The site on this target, a hemerythrin domain-containing protein from a Deltaproteobacteria bacterium, posed a problem of mixed chemistry. A largely helical patch of aromatic and aliphatic side chains lay among acidic ones, so a binder had to cover a greasy surface while accommodating the charges around it. The starting design was a helical minibinder of 68 residues.

Target sequence: MTIFELLARKHGEIDALFHQTHDALAASPDQARTWFDLLSANLIACMRAENAVVYPRFAHLAGLEDEVIQAIREHDRIEQAVNHLRLVPLTQDAWQGALTRLQVMVTNHVETEDWILFPVACLRLSTAEATKIGEEFAAYEPIAASVASPSITYDMEARCDLEWRAPAPTRFETAPPTVLIEHAA

Starting binder sequence: DPERFMRRFEKLIRIAARVGFDSSQAGELLSAFIDRFRKRFADSDDDRPSRKAFRSIKREAEEVLREN

Here is the predicted structure of the unmutated complex.
């Protein structure tokens, strides 16, 4: 499975989790908290895996350095909004407003990926490279939550350097950077 | 919001030019954008703004392909 197929699935899952959280909020703030915890865990894991194993290849191999820098800044803002929502009182009005603002931020970011970054990257990367990135993403994403506690300073370092090093993205660092000029489709 | 997708299309074109896509790659990219837009807004009854935005995107795509 290529990274593009995996991320399309992840984006759909995150969208569904937003809907579940909104529906639960209409019924009970306690249920909404449960769904929000699942939403935020999936969202943060996806963003951290993108930072660690996807975006470096887009910057290096697809010529998307400026877009990757901006996308990582968007990830930082989204994570800050998630953390803010954890502090909002569970009254329906206040929390629903903060959840809606988070959803707008995530939707805008995902649309930039789906409509701009991924189409360009897909034409710059071979199917073999996209499959390898997909395998590395699938291996990293489950552990991204366990690395999450210490890493905010580390993520800031990654935002500014094409040659940055993330903690524990071991699989992508063992593969040489590849110039993917064979993709013509 | 059709204007949002027009701004995304313009950004896509600028990125494609910057990274050095040839006319074949640009054609594939623009075809993929048009197909995704069509699927998103296909056959909406009374959705005249989406149809107007689609025609504008198609016209710009054809102009870019003609220039390359």
């Amino acid at each position: 499975m290529t990274i593009f197929e995996l991320l399309a699935r992840k984006h759909g899952e995150i969208d569904a989790l937003f809907h579940q959280t909104h529906d639960a909020l209409a019924a009970s703030p306690d249920q909404a908290r449960t769904w929000f915890d699942l939403l935020s865990a999936n969202l943060i894991a996806c963003m951290r895996a993108e930072n660690a194993v996807v975006y470096p290849r887009f910057a290096h191999l697809a010529g998307l350095e400026d877009e990757v820098i901006q996308a990582i800044r968007e990830h930082d803002r989204i994570e800050q909004a998630v953390n803010h929502l954890r502090l909002v009182p569970l009254t329906q009005d206040a929390w629903q407003g903060a959840l809606t603002r988070l959803q707008v931020m995530v939707t805008n970011h995902v649309e930039t990926e789906d409509w701009i970054l991924f189409p360009v990257a897909c034409l710059r990367l071979s199917t073999a490279e996209a499959t390898k990135i997909g395998e590395e993403f699938a291996a990293y994403e489950p552990i991204a939550a366990s690395v999450a506690s210490p890493s905010i300073t580390y993520d800031m370092e990654a935002r500014c350097d094409l040659e940055w090093r993330a903690p524990a993205p071991t699989r992508f660092e063992t593969a040489p950077p590849t110039v993917l000029i064979e993709h013509a489709a | 919001d059709p204007e949002r997708f027009m701004r995304r299309f313009e950004k896509l074109i600028r990125i494609a030019a910057r990274v050095g896509f040839d006319s074949s790659q640009a054609g594939e990219l623009l075809s993929a954008f048009i197909d995704r837009f069509r699927k998103r807004f296909a056959d909406s009854d009374d959705d005249r703004p989406s149809r107007k935005a689609f025609r504008s995107i198609k016209r710009e795509a054809e102009e870019v392909l003609r220039e390359n």

All structures and outcomes here were computed rather than measured, with each effect judged by comparing how a structure prediction model scored the interfaces.

At the start, the binder's first two helices lay over the target's Trp115, Ile116, Pro119, Val120 and Leu123, and its arginines formed salt bridges with the target's Glu67 and Glu111. Every change was made to the binder, and each round was built on and compared with the best design up to that point, the current lead.

Round 1, Q25T+F33W, was far inferior to the starting design by the score. Both positions lay in the binder's second helix, where Gln25 had only grazed the target's Leu123 and Phe33 had rested against the target's Trp115. The variant could not be placed on the target with confidence, so its contacts were unknown. A bulkier indole may have crowded Trp115, and the β-branched threonine may have unsettled the helix, but the two effects could not be separated.

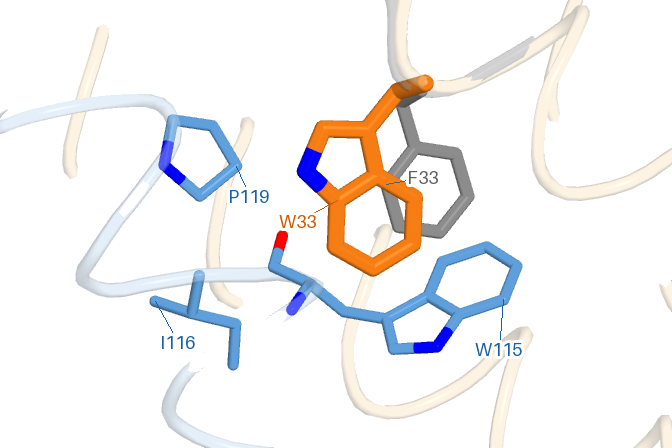
F33W near the target's Trp115, Ile116 and Pro119, with the old side chain in gray, the new one in orange and target residues in blue. Dashes in these pictures mark polar contacts in a single prediction; the text counts only contacts that most of the models share.

Round 2 tried F21Q+R40A, and the score put it far below the current lead. The binder's Phe21, in the loop after the first helix, had covered the target's Val120, Leu123 and Arg124, while Arg40 in the second helix had paired with the target's Glu111. No reliable pose emerged for the variant. It gave up a hydrophobic ring at one end of the interface and a salt bridge at the other, and either loss could have been responsible.

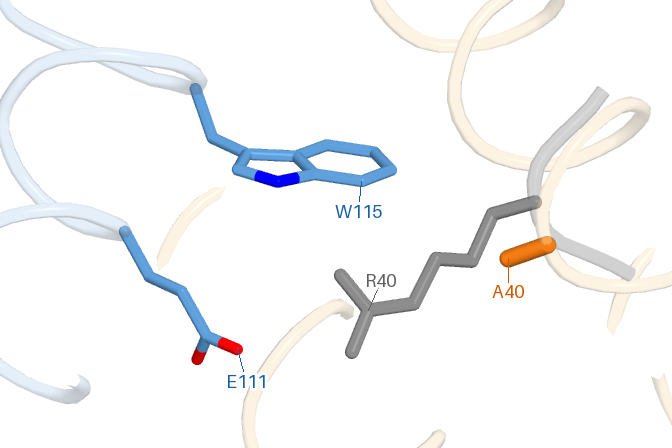
R40A shown with the target's Glu111 and Trp115.

In round 3, R36H alone proved greatly inferior. Arg36, in the binder's second helix, had lain along the target's Asp114 and Trp115. Histidine kept only the Trp115 contact, and the binder's neighboring Phe37 lost its own contact with that tryptophan. Being shorter and mostly uncharged, histidine was probably a poor substitute for a side chain that could lie across an indole and also bring a positive charge to an aspartate.

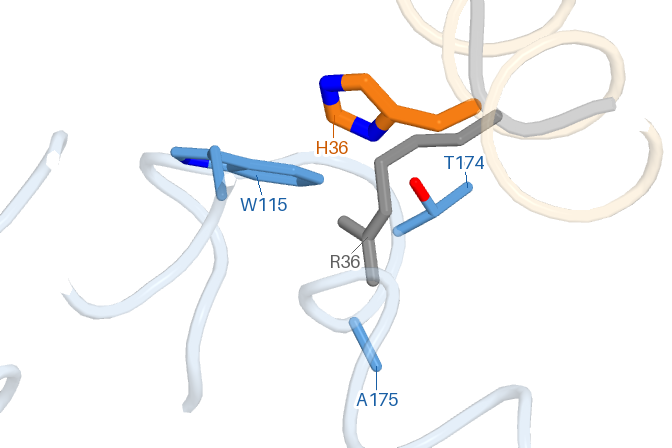
R36H shown with the target's Trp115, Thr174 and Ala175.

R18Q+Q25T, in round 4, scored as much inferior to the current lead. Arg18, in the binder's first helix, had made a salt bridge with the target's Glu67 and a hydrogen bond to the backbone of its Gly63. Glutamine can donate hydrogen bonds but has no charge to offer a glutamate. The predicted placement was too uncertain to show new contacts, however, and because Q25T was also present, the drop could not be assigned to position 18.

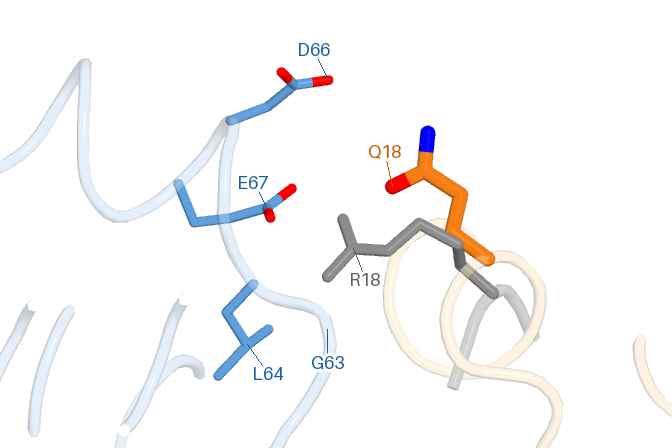
R18Q beside the target's Gly63, Leu64, Asp66 and Glu67.

Round 5 made the single change V19Q, which was inferior by the score. Val19, late in the binder's first helix, had nestled against the target's Gly63 and Arg124, with a backbone hydrogen bond to the latter. Glutamine kept that bond, touched Val120 and Arg124, and added hydrogen bonds to Arg124 and to the backbone of the target's Ala62 and Gly63. The extra bonds may not have repaid the cost of stripping water from an amide and holding a flexible side chain still, where compact valine had fitted cheaply.

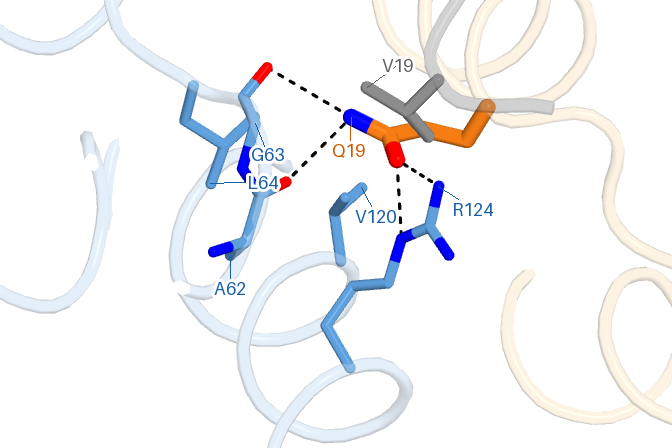
V19Q among the target's Ala62, Gly63, Val120 and Arg124.

With E28Q in round 6, the score was about level with the current lead, and the change was not kept. The binder's Glu28, in the second helix, had leaned on the target's Leu123, and glutamine did the same despite a shift in the pose. That contact presumably depended on the shape the two side chains share more than on charge.

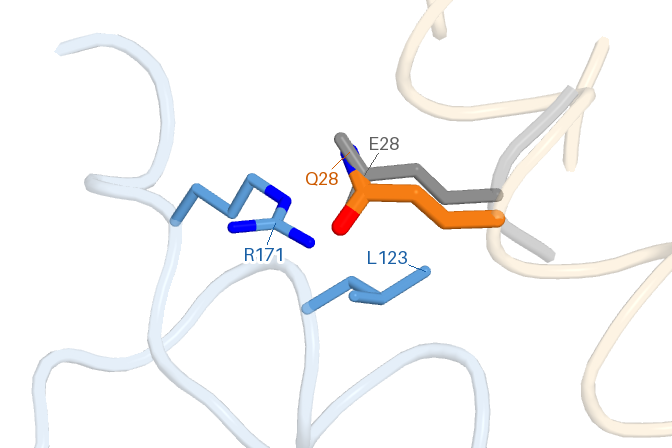
E28Q shown with the target's Leu123 and Arg171.

Round 7 combined F5Y+R18I and came out far inferior. In the binder's first helix, tyrosine still met the target's Trp115 as Phe5 had. Isoleucine at position 18 made no lasting contact, so the links to the target's Glu67 and Gly63 disappeared, and the binder settled differently. Losing those polar anchors was a plausible cause, although the new hydroxyl at position 5 could also have contributed.

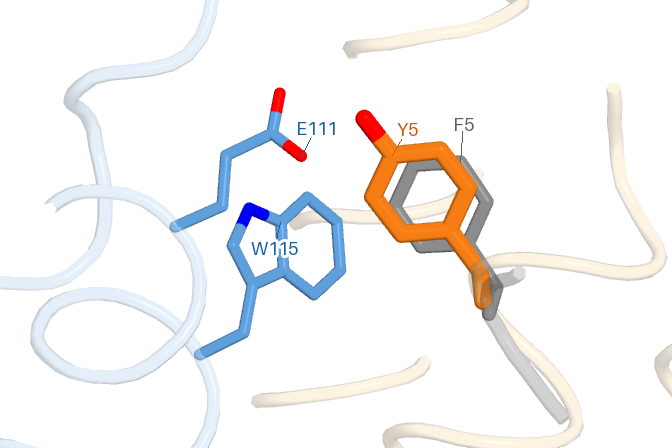
F5Y beside the target's Glu111 and Trp115.

In round 8, R8K was superior by the score and became the current lead. Arg8, in the binder's first helix, had formed a salt bridge with the target's Glu111, a hydrogen bond to the backbone of Asn108 and a contact with Ile116. Lysine gave up the hydrogen bond, retained the other two interactions and also laid its chain against Glu111. The slimmer side chain may have fitted more closely between the acid and the isoleucine while supplying the same charge.

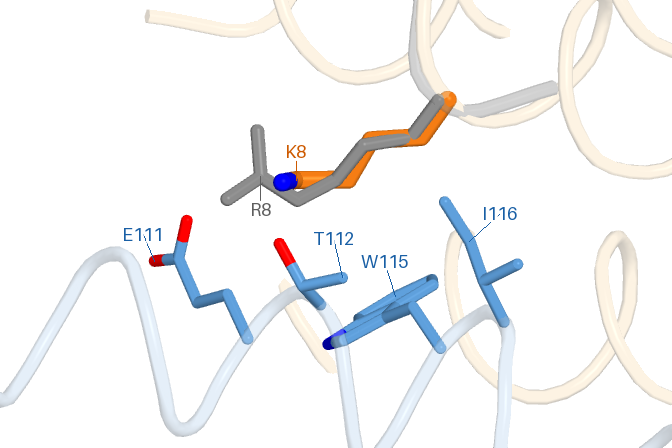
R8K among the target's Glu111, Thr112, Trp115 and Ile116.

Round 9 introduced F33L, which was inferior to the R8K design by a wide margin. Leucine kept the contact that the binder's Phe33 had made with the target's Trp115 and added one with Phe172, but the pose moved. The binder's Lys8 gained a hydrogen bond to Thr112 and its Phe9 reached Trp115, while its Leu29 came away from Val120 and its Arg40 from Trp115. This rearrangement suggested that a flat ring of phenylalanine's size helped seat the second helix in a way that hydrophobicity alone could not.

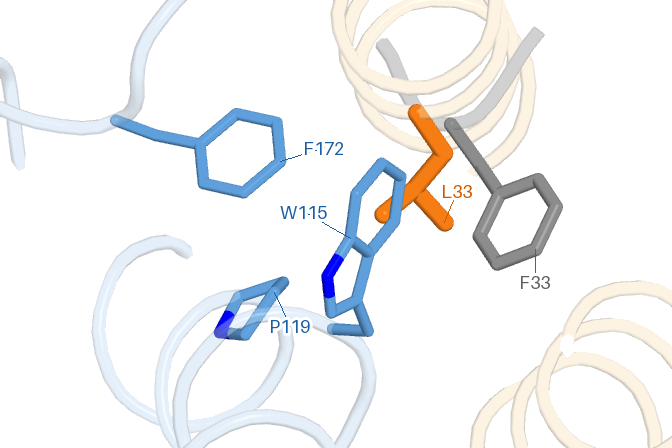
F33L shown with the target's Trp115, Pro119 and Phe172.

The pairing F5Y+R36H in round 10 was heavily inferior by the score. In the current lead, the binder's Phe5 touched the target's Glu111 and Trp115, and its Arg36 lay against Trp115 and Asp114, holding the aspartate through both a salt bridge and a hydrogen bond to its backbone. Tyrosine and histidine each retained only Trp115. Since R36H had been very costly alone in round 3, it could have accounted for this result, leaving the effect of F5Y unresolved.

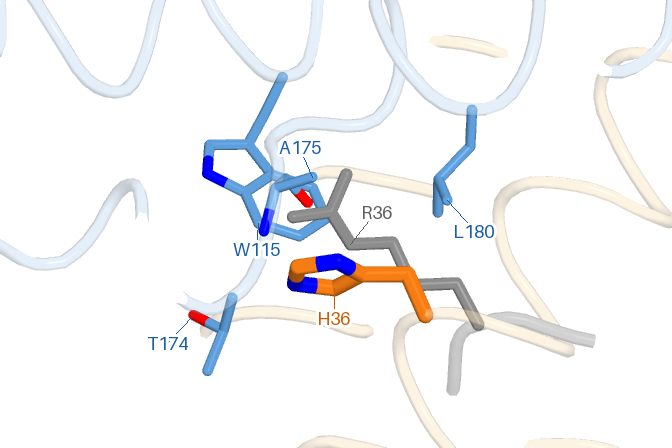
R36H near the target's Trp115, Thr174, Ala175 and Leu180.

Round 11 tested P49R, and the score ranked it superior, so it joined R8K in the current lead. Position 49 lay in the binder's third helix, and neither residue made a persistent contact with the target, although the pose shifted. The contacts did not explain the gain. Replacing proline, which lacks a backbone amide hydrogen, may have steadied the helix, or the added positive charge may have suited the acidic site from a distance.

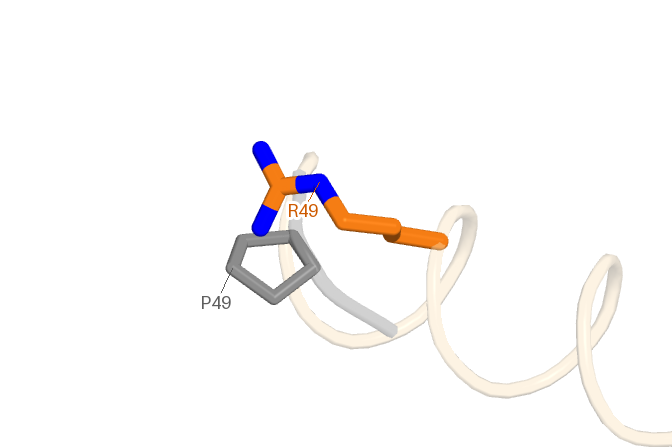
P49R on the binder, with no target residue near enough to be drawn.

R4L, in round 12, was neither superior nor inferior to any clear degree, and the current lead stood. Arg4, early in the binder's first helix, had formed a salt bridge with the target's Glu111, whereas leucine made no stable contact and the pose shifted. The bridge seemed dispensable, perhaps because the binder's Lys8 could serve the same glutamate.

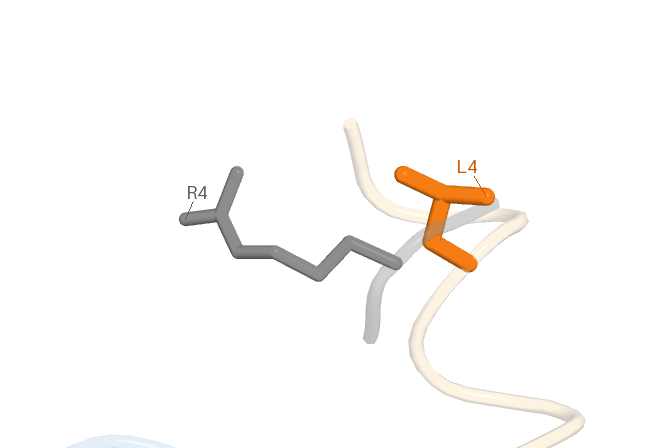
R4L on the binder, with no target residue within drawing range.

For Q25P in round 13, the score was far inferior. The binder's Gln25 had only brushed the target's Leu123, yet with proline there the model found no dependable placement. Proline probably distorted the early part of the second helix, which carried much of the interface. The threonine of rounds 1 and 4 also favors helices less than glutamine does, though it was never tested alone.

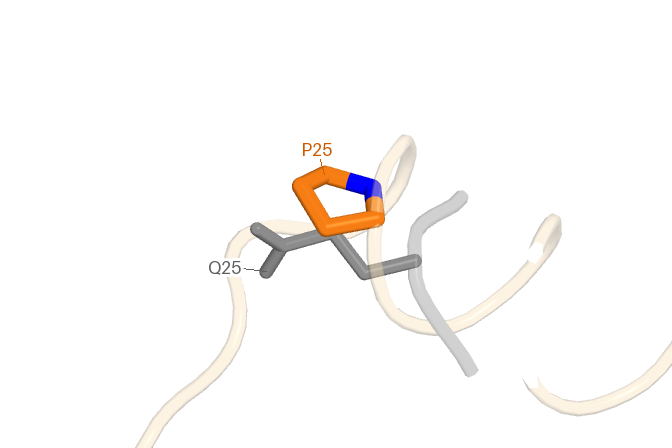
Q25P on the binder, with no target residue close enough to appear.

Round 14 brought F5N, a change that left the design far inferior to the current lead. Asparagine lost the contact that the binder's Phe5 had made with the target's Trp115. In the altered pose, the binder's Phe37 also left Trp115, while its Glu28 picked up Leu123. A small polar amide could not cover an indole as the ring had, and its introduction probably loosened the aromatic cluster shared by the first two helices.

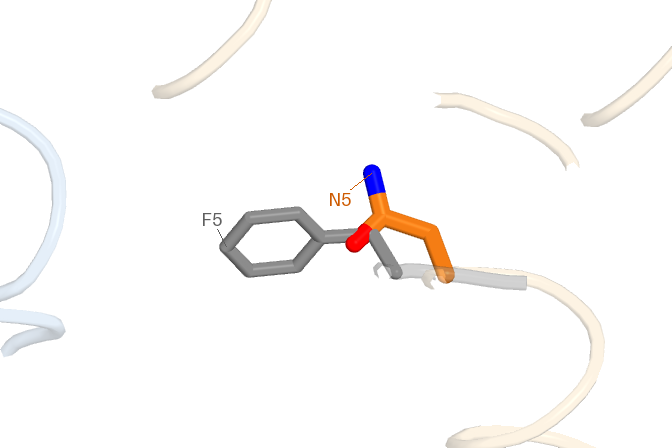
F5N on the binder, with no target residue near enough to show.

In round 15, D46E+S50A was superior by the score, and both changes were carried forward. These positions in the binder's third helix stayed clear of the target before and after, but the pose shifted and the binder's Arg36 gained a contact with the target's Trp164. Glutamate and alanine favor helices more than aspartate and serine do, so a firmer scaffold was a possible explanation. Neither change could be credited separately.

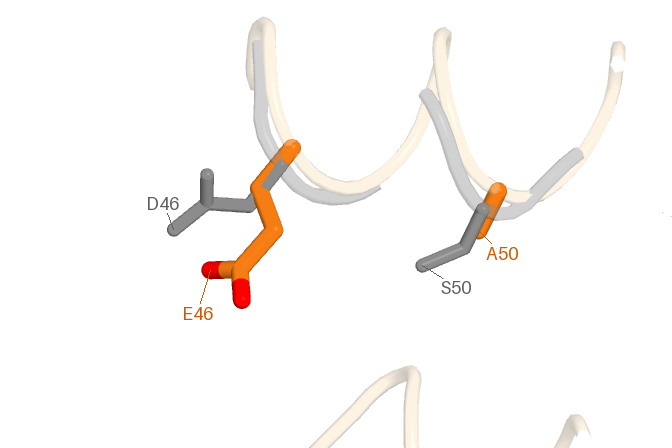
D46E+S50A on the binder, with no target residue close enough to be drawn.

The best design overall carried R8K+D46E+P49R+S50A. It was far superior to the start by the score, and its interface was predicted with confidence.

Final binder sequence: DPERFMRKFEKLIRIAARVGFDSSQAGELLSAFIDRFRKRFADSDEDRRARKAFRSIKREAEEVLREN

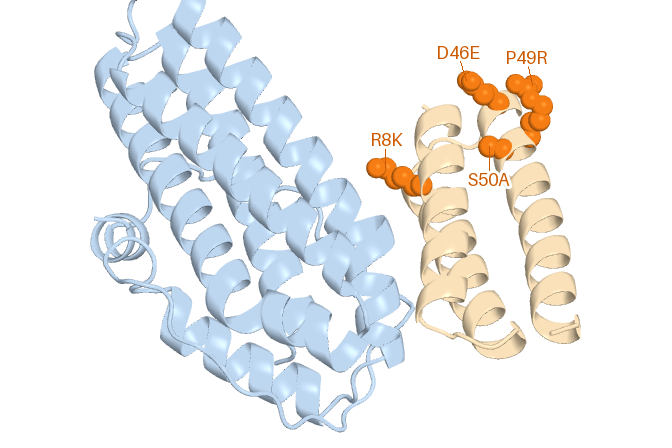
The whole final complex, with the target in pale blue, the binder in pale orange and the side chains that differ from the start as orange spheres.

Taken together, the predictions favored a binder that surrounded the target's Trp115 with aromatic rings. The binder's Phe5, Phe33, Phe37 and Phe41 all met it in the final model, and neither a small polar residue at position 5 nor leucine at 33 was an adequate replacement. The binder's Leu12, Ile15, Phe21 and Leu29 covered the adjoining strip from the target's Ile116 to Leu123, although none was varied alone. At position 19, compact valine was preferred to glutamine despite making fewer hydrogen bonds.

Around that core, the predictions favored long, positively charged side chains on the binder: lysine at 8 for the target's Glu111, arginine at 36 for Asp114 and Trp115, and probably arginine at 18 for Glu67, though that position changed only in pairs. The charges at binder positions 4 and 28 mattered little. Away from the main contacts, the predictions favored helix-friendly residues in the third helix and argued against proline at position 25, where even a residue that scarcely met the target appeared to support the fit.